The target is ATP phosphoribosyltransferase from Pezizomycotina.

Target sequence: MAAALQRFTLIFYAPTSAVAACKSAIFSAGAGRYPGRGNYTECSWQTLGTGQFRPGDAANPHIGSVGALEEVPEVRVETLCVGEDVVKRAVKALKGAHPYEEPAYHVIKLENY

Starting minibinder sequence: SGYVKKFIKKMRKELKKAIKRLKELAKKNPDKANSVKLFIAYFRQLVKNMVKRLKEMLKEGKSKEKIKEFQERFAKNFSEKREIILEIVQ

Structure prediction before any mutation:
Amino acid sequence: MAAALQRFTLIFYAPTSAVAACKSAIFSAGAGRYPGRGNYTECSWQTLGTGQFRPGDAANPHIGSVGALEEVPEVRVETLCVGEDVVKRAVKALKGAHPYEEPAYHVIKLENY
Amino acid sequence: SGYVKKFIKKMRKELKKAIKRLKELAKKNPDKANSVKLFIAYFRQLVKNMVKRLKEMLKEGKSKEKIKEFQERFAKNFSEKREIILEIVQ
């Protein structure tokens, strides 16, 4: 039986300068591929916004200073991952290409309606 | 500070090695040439930001211990990222 693979949405946040490398890494890992007739690849959606954070004492901030509230332009990217193996590889690839030591990201299971 | 300068020189040498390897892989895998350009730019920026951060830490009067902790974390993270990216483009 060829069971339907679990689908996920991978969401991550990155500085505008880092988005292209992060997308290239996760697409190389298999994210952004739709199985339909069109065989679309490198699929994602993104929006520019403002990220906010305050680095703690133990942080090694890529941007900002420990203890200071920071607001920086960031891009929220979302993309489809079909299969648990794909989303696991995509998260690893994201960490490889993301400028932060602890990138902000979410993995959401999708229903098959 | 000599130890900071020595570390920067070391990491710039590691960057050159990573770029050379990525360019070799791009020749073997031409369909990955655009991705390799993005990854080279990424690694260059990582090192540039590291240099900027080290200079800021010196100006802020951070202890030698704190600066060495940053250096060790950066070197480890750079090596891990290099391994992940090289595997992606092979």

All structures and effects described here come from computational prediction, and none has been measured.

Modeling suggests that with L38N/N49D/I88L the binder gains a great deal of affinity. On binder helix 2, N38 keeps leucine's contact with target A20 and adds a hydrogen bond to target S24, which binder S35 gives up. D49 still rests against target H62 but lacks asparagine's hydrogen bond. On helix 3, L88 extends beyond target A25 and A93 to S28 and A29, perhaps because leucine branches farther from the backbone than isoleucine. The credit cannot be divided, and this design becomes the reference.

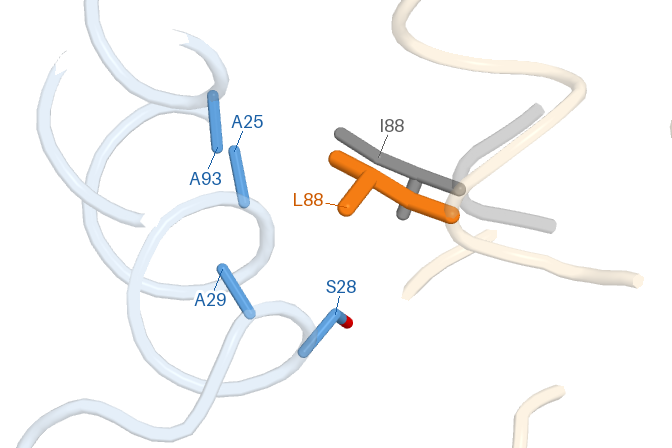
I88L beside target A25, S28, A29 and A93, with the old side chain in gray, the new one in orange and target residues in blue. Only one of the repeated predictions is pictured each time, with dashes for its possible hydrogen bonds; the text follows the consensus of the predictions, so the two can differ.

The predicted interaction of D49E/F70Y/I84P is far weaker than the reference's. No reliable bound structure emerges, so the new contacts are unknown. Proline is the natural suspect: it removes the isoleucine lying against target K92 and G96, and it cannot donate the backbone hydrogen bond that helix 3 needs.

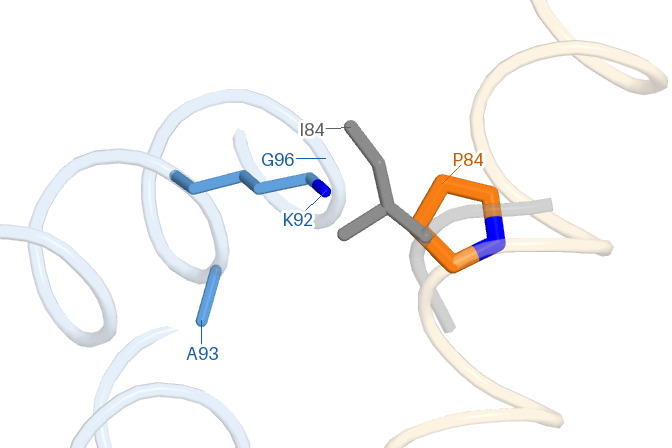
I84P near target K92, A93 and G96.

N38G/L88I looks very damaging to predicted binding, and the model cannot place the binder with confidence. Glycine gives up the contacts with target A20 and S24 and tends to destabilize helices. Isoleucine at 88 was workable in the starting design, although it covered less of the target.

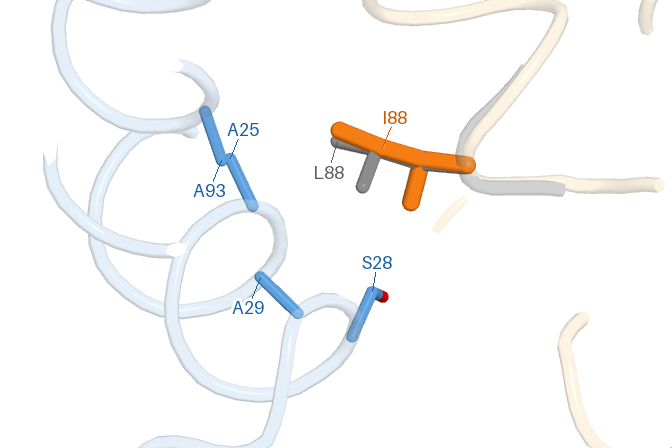
L88I with target A25, S28, A29 and A93, the variant superimposed on the earlier design's pose.

With I84K/L88F, the binder is modeled to lose much of its affinity, and its placement is uncertain. Lysine puts a positive charge where isoleucine touched target K92, inviting repulsion. Phenylalanine may be too bulky for the alanine-rich patch that leucine fits.

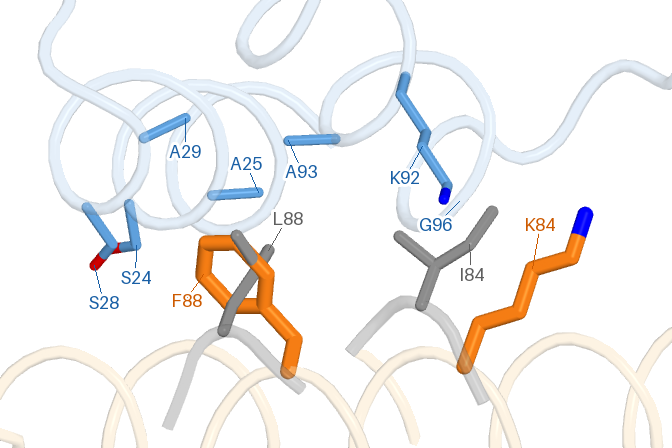
L88F and I84K among target S24, A25, S28, A29, K92, A93 and G96.

The computed interaction of S35F/Y42M/R73N falls far below the reference's. F35 packs against target S24 and A25, but neighboring binder residues N38 and F39 lose S24. M42 retains only target A97 and P99 from tyrosine's broad footprint and cannot reproduce its hydrogen bonds to the G96 and H98 backbone. Short, neutral N73 loses arginine's contact with target N60 and its salt bridge to E101. New contacts elsewhere, including target V66, do not compensate.

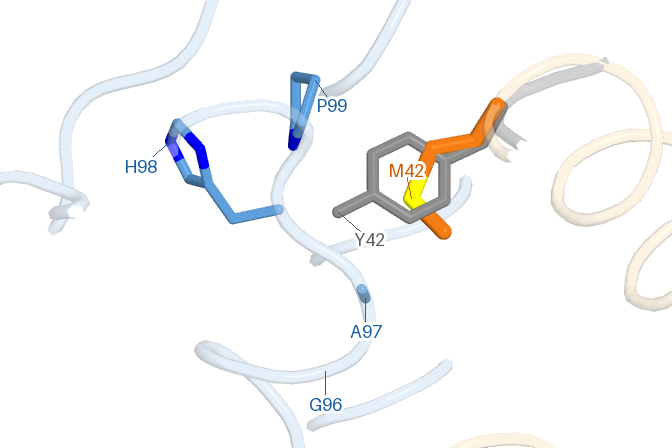
Y42M with target G96, A97, H98 and P99, the old binder superimposed on the new pose.

F39S/D49F/K81T appears to hurt predicted binding badly, leaving no dependable complex. Serine removes the ring covering target S24 and A25, while F49 puts a large hydrophobic group where aspartate met target H62. Threonine is probably too short to replace lysine's hydrogen bonds to the backbone of target K95 and H98.

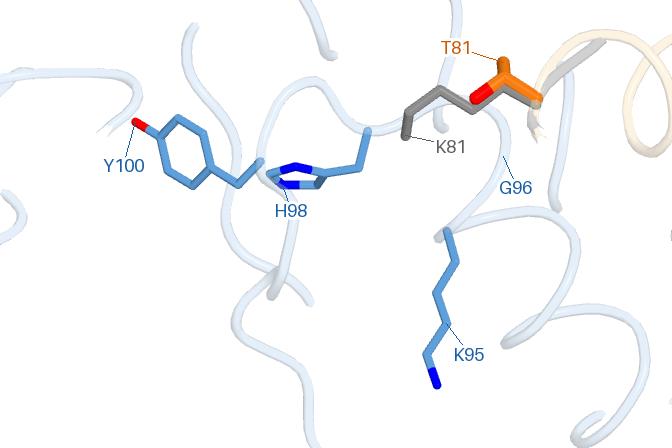
K81T with target K95, G96, H98 and Y100, the variant overlaid on the earlier design's pose.

Modeling suggests that S35D/F70Y gains affinity. Serine only grazed target S24 and S28, whereas D35 hydrogen-bonds to both. A carboxylate suits these two hydroxyls, apparently well enough to tolerate the like charge of nearby target E42. Y70 settles against target N60, which phenylalanine hardly reached. Binder L46 also picks up target P99, and R73 bonds to the backbone of target A58. Either mutation could be responsible, and both enter the reference.

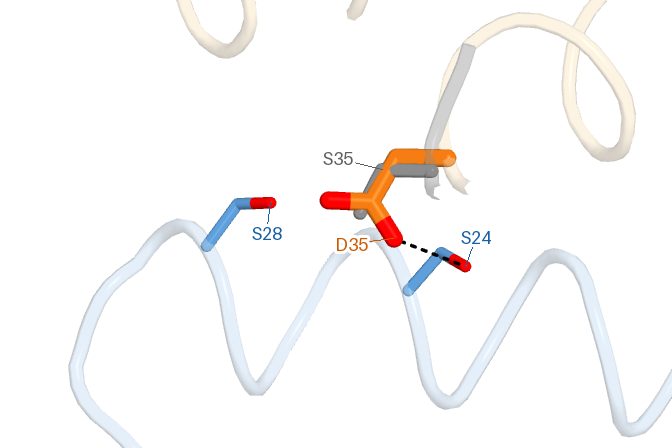
S35D beside target S24 and S28.

The F39W/Y70T/R73K interaction is predicted to be much weaker than the reference's. W39 keeps the packing on target A21, S24 and A25 and even adds a backbone hydrogen bond to A21. However, T70 and K73 scarcely reach target N60, and the A58 bond and E101 salt bridge disappear. Lysine preserves arginine's charge but lacks its reach and broad hydrogen-bonding head. Binder D35, D49 and N77 lose contacts too, suggesting a wider loosening.

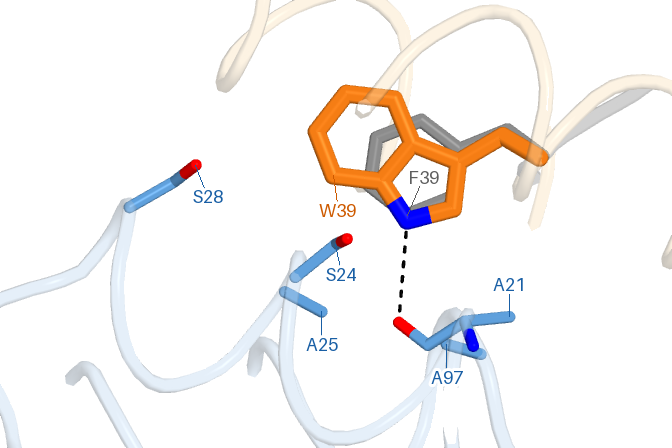
F39W with target A21, S24, A25, S28 and A97.

Y42M/N77L seems neutral for predicted binding, so the reference stays. M42 touches only target A21 and A97, dropping tyrosine's backbone hydrogen bonds, and L77 trades a hydrogen bond to target E101 for packing against it. Unless the two changes offset each other, these polar contacts are dispensable. The earlier failure with M42 may therefore owe more to S35F or R73N.

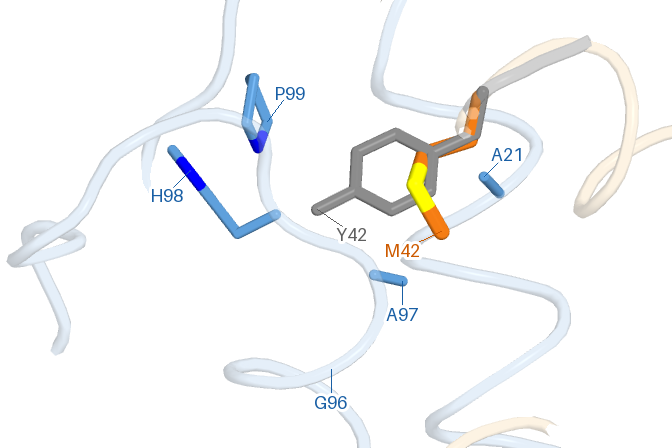
Y42M beside target A21, G96, A97, H98 and P99.

With F39T/Y42F/Y70T, modeled affinity drops sharply and no convincing complex forms. The threonines remove two rings, one from target A21, S24 and A25 and one from target N60, and their branched side chains suit helices poorly. Y42F removes only a hydroxyl, and its share of the loss cannot be read here.

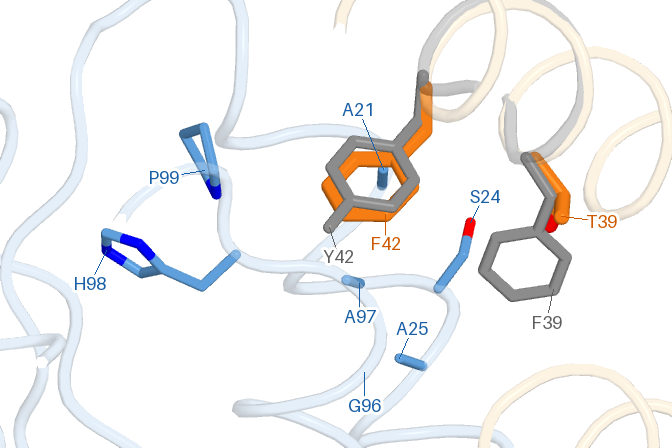
Y42F and F39T with target A21, S24, A25, G96, A97, H98 and P99, the variant placed on the earlier design's pose.

The D35E/R53Q/R73M interaction loses considerable computed strength. E35 stays close to the negative charge of target E42 but no longer hydrogen-bonds to S24 or S28, so the extra methylene probably misplaces its carboxylate. Uncharged M73 loses all of arginine's contacts with target A58, N60 and E101. Q53 gives up only a faint touch on target P61.

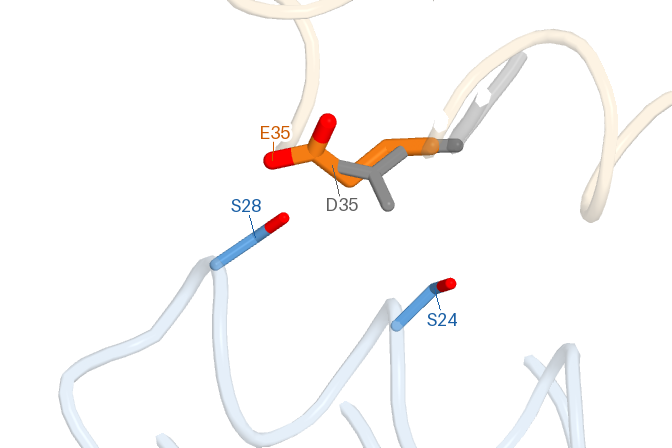
D35E beside target S24 and S28.

K81F/E87D looks strongly unfavorable for predicted binding, with no trustworthy placement. Binder E87 only brushed target K92, so suspicion falls on position 81. Lysine's amine meets the backbone carbonyls of target K95 and H98, where a helix ends, and a phenyl ring can donate no such hydrogen bonds.

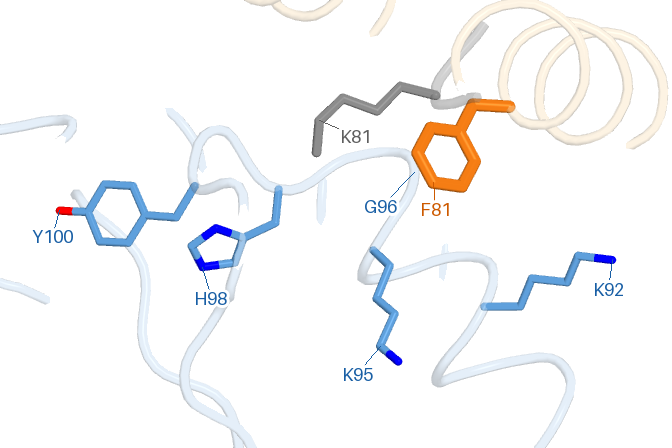
K81F near target K92, K95, G96, H98 and Y100.

Modeling suggests a large loss of affinity with Y42L/R73V/K81D, and the bound arrangement is unresolved. Leucine offers less surface than tyrosine to target G96 through P99, and valine cannot form a salt bridge with target E101. Aspartate would present a negative charge to the carbonyl oxygens that lysine satisfied.

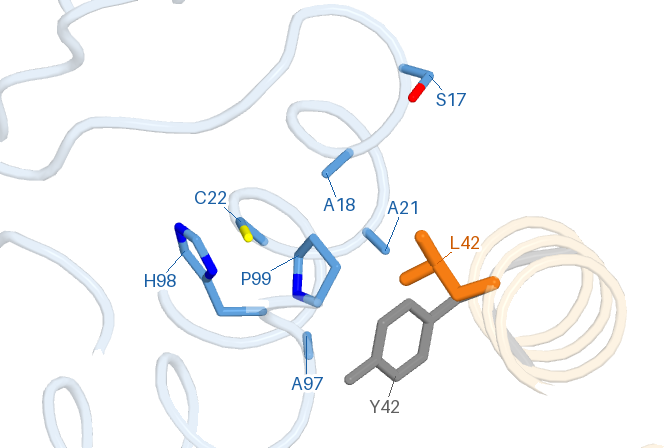
Y42L with target S17, A18, A21, C22, A97, H98 and P99, the variant superimposed on the earlier design's pose.

The predicted interaction of Y42F/I84W/L88Y is far weaker than the reference's, again without a reliable structure. Two large rings replace aliphatic residues one turn apart on helix 3. They would face target G96, A93 and A25, whose tiny side chains let helices approach closely, so crowding is plausible. Y42F is once more mixed with harsher changes.

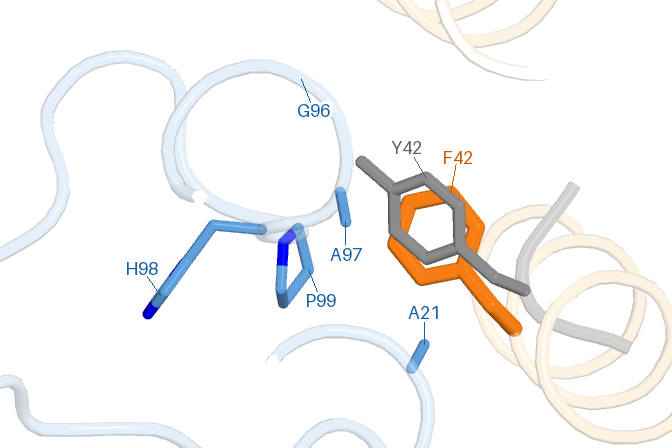
Y42F near target A21, G96, A97, H98 and P99.

R53E/R73Y/I84L seems to hurt modeled binding severely. L84 preserves the packing on target K92 and G96, and E53 loses just a marginal contact with target P61. Y73 leans on target E101 but forms no salt bridge and abandons A58 and N60. Binder Y42, L46 and D49 also shed contacts. Losing R73 is the likeliest cause, though two positive charges vanish together.

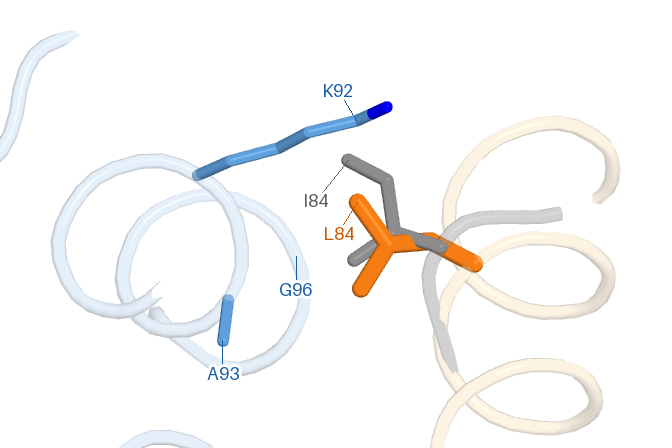
I84L beside target K92, A93 and G96.

With D35L/Y42Q/I85M, the binder is predicted to lose much of its affinity. L35 touches target S24 and S28 but cannot hydrogen-bond to them. Q42 shifts toward target A18 and bonds to the A97 backbone, leaving H98 and P99, while binder F39 loses target A21 and S24. M85 keeps isoleucine's contacts with target G96 and A97, which points to helix 2 as the trouble.

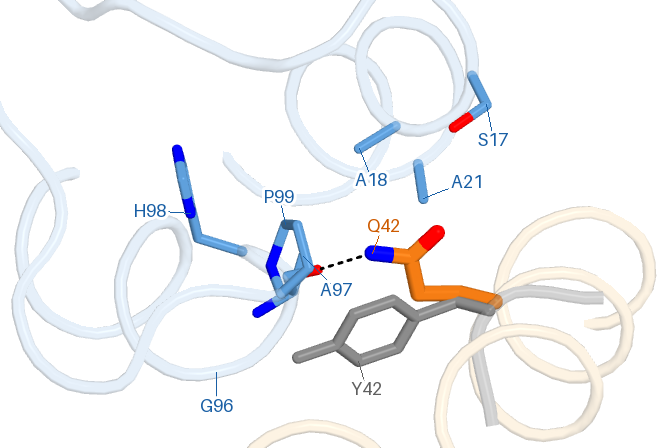
Y42Q with target S17, A18, A21, G96, A97, H98 and P99.

The computed N38G/Y42R/D49N interaction is much weaker than the reference's and yields no credible pose. Glycine again removes the link to target A20 and S24, and arginine brings a charge into the largely nonpolar site around target A21, A97 and P99. Asparagine at 49 bonded to target H62 in the starting design, making it a less likely culprit.

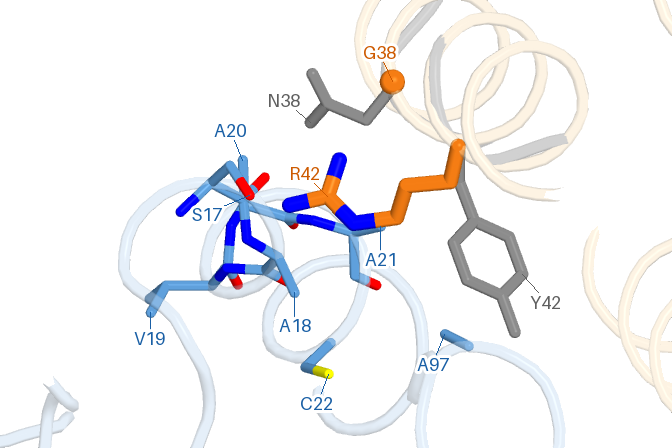
Y42R and N38G with target S17, A18, V19, A20, A21, C22 and A97, the variant overlaid on the earlier design's pose.

K23R/Y42F/L54A appears to help predicted binding and becomes the reference. F42 keeps the packing on target A21, A97, H98 and P99 but drops the G96 contact and both backbone hydrogen bonds. Binder positions 23, on helix 1, and 54, on helix 2, make no lasting target contact before or after. The contacts do not explain the gain, but they suggest that the hydroxyl is unnecessary and that the earlier F42 designs suffered from their other mutations.

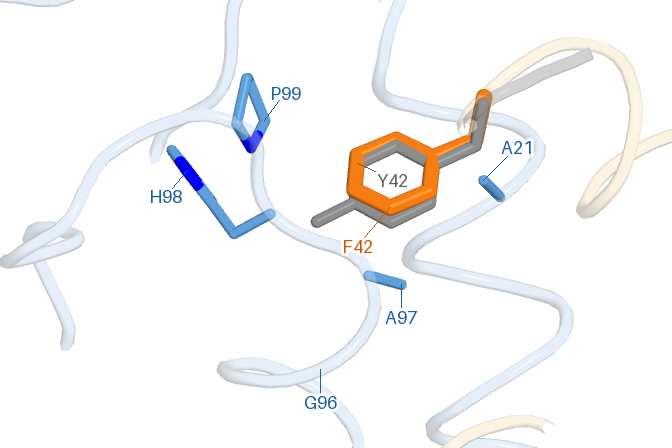
Y42F beside target A21, G96, A97, H98 and P99.

Modeling suggests that F42Y/D49Y/N77A loses a great deal of affinity. Y42 regains its backbone hydrogen bonds, and Y49 packs against target P61 and H62 and bonds to their backbone in place of aspartate's bond to H62. A77 loses target E101, and binder R73 slips off target N60. The added hydrogen bonds do not make up for whatever is lost, possibly because bulky Y49 disturbs the fit or alanine leaves E101 uncovered.

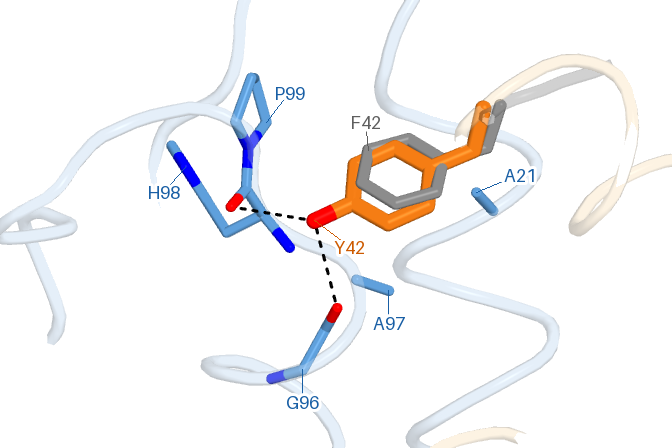
F42Y beside target A21, G96, A97, H98 and P99.

The best design carries K23R/S35D/L38N/Y42F/N49D/L54A/F70Y/I88L and is predicted to bind far better than the starting one, with a confidently modeled interface.

Final sequence: SGYVKKFIKKMRKELKKAIKRLRELAKKNPDKANDVKNFIAFFRQLVKDMVKRAKEMLKEGKSKEKIKEYQERFAKNFSEKREIILELVQ

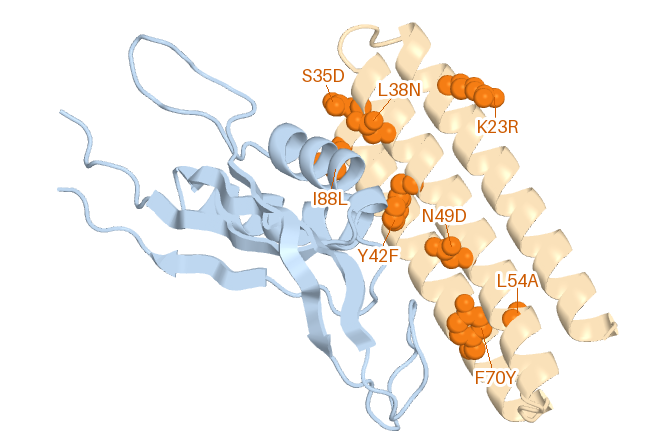
The final complex, with the target in pale blue, the binder in pale orange and side chains that differ from the start as orange spheres.

The predictions favor a snug hydrophobic center on binder helices 2 and 3. F39 and F42 cover target A21, A25, A97 and P99, supported by L46, while the aliphatic I84, I85 and L88 lie against the small residues around target A93 and G96. Position 42 appears to need nonpolar packing more than hydrogen bonds.

Around this center, the favored residues are short and polar: D35 and N38 for target S24 and S28, and D49 for target H62. Binder Y70 rests on target N60, and N77 meets target E101, where leucine also seems tolerated. Two long, positive side chains look especially worth keeping: R73 for target A58, N60 and E101, and K81 for the backbone of target K95 and H98. Every design replacing either fares far worse, though always alongside other mutations.

With the same caveat, the predictions argue against glycine or proline in the binding helices, small residues at 39, large rings at 49, 84 or 88, polar or charged replacements such as glutamine or arginine at 42, and longer or nonpolar replacements for D35.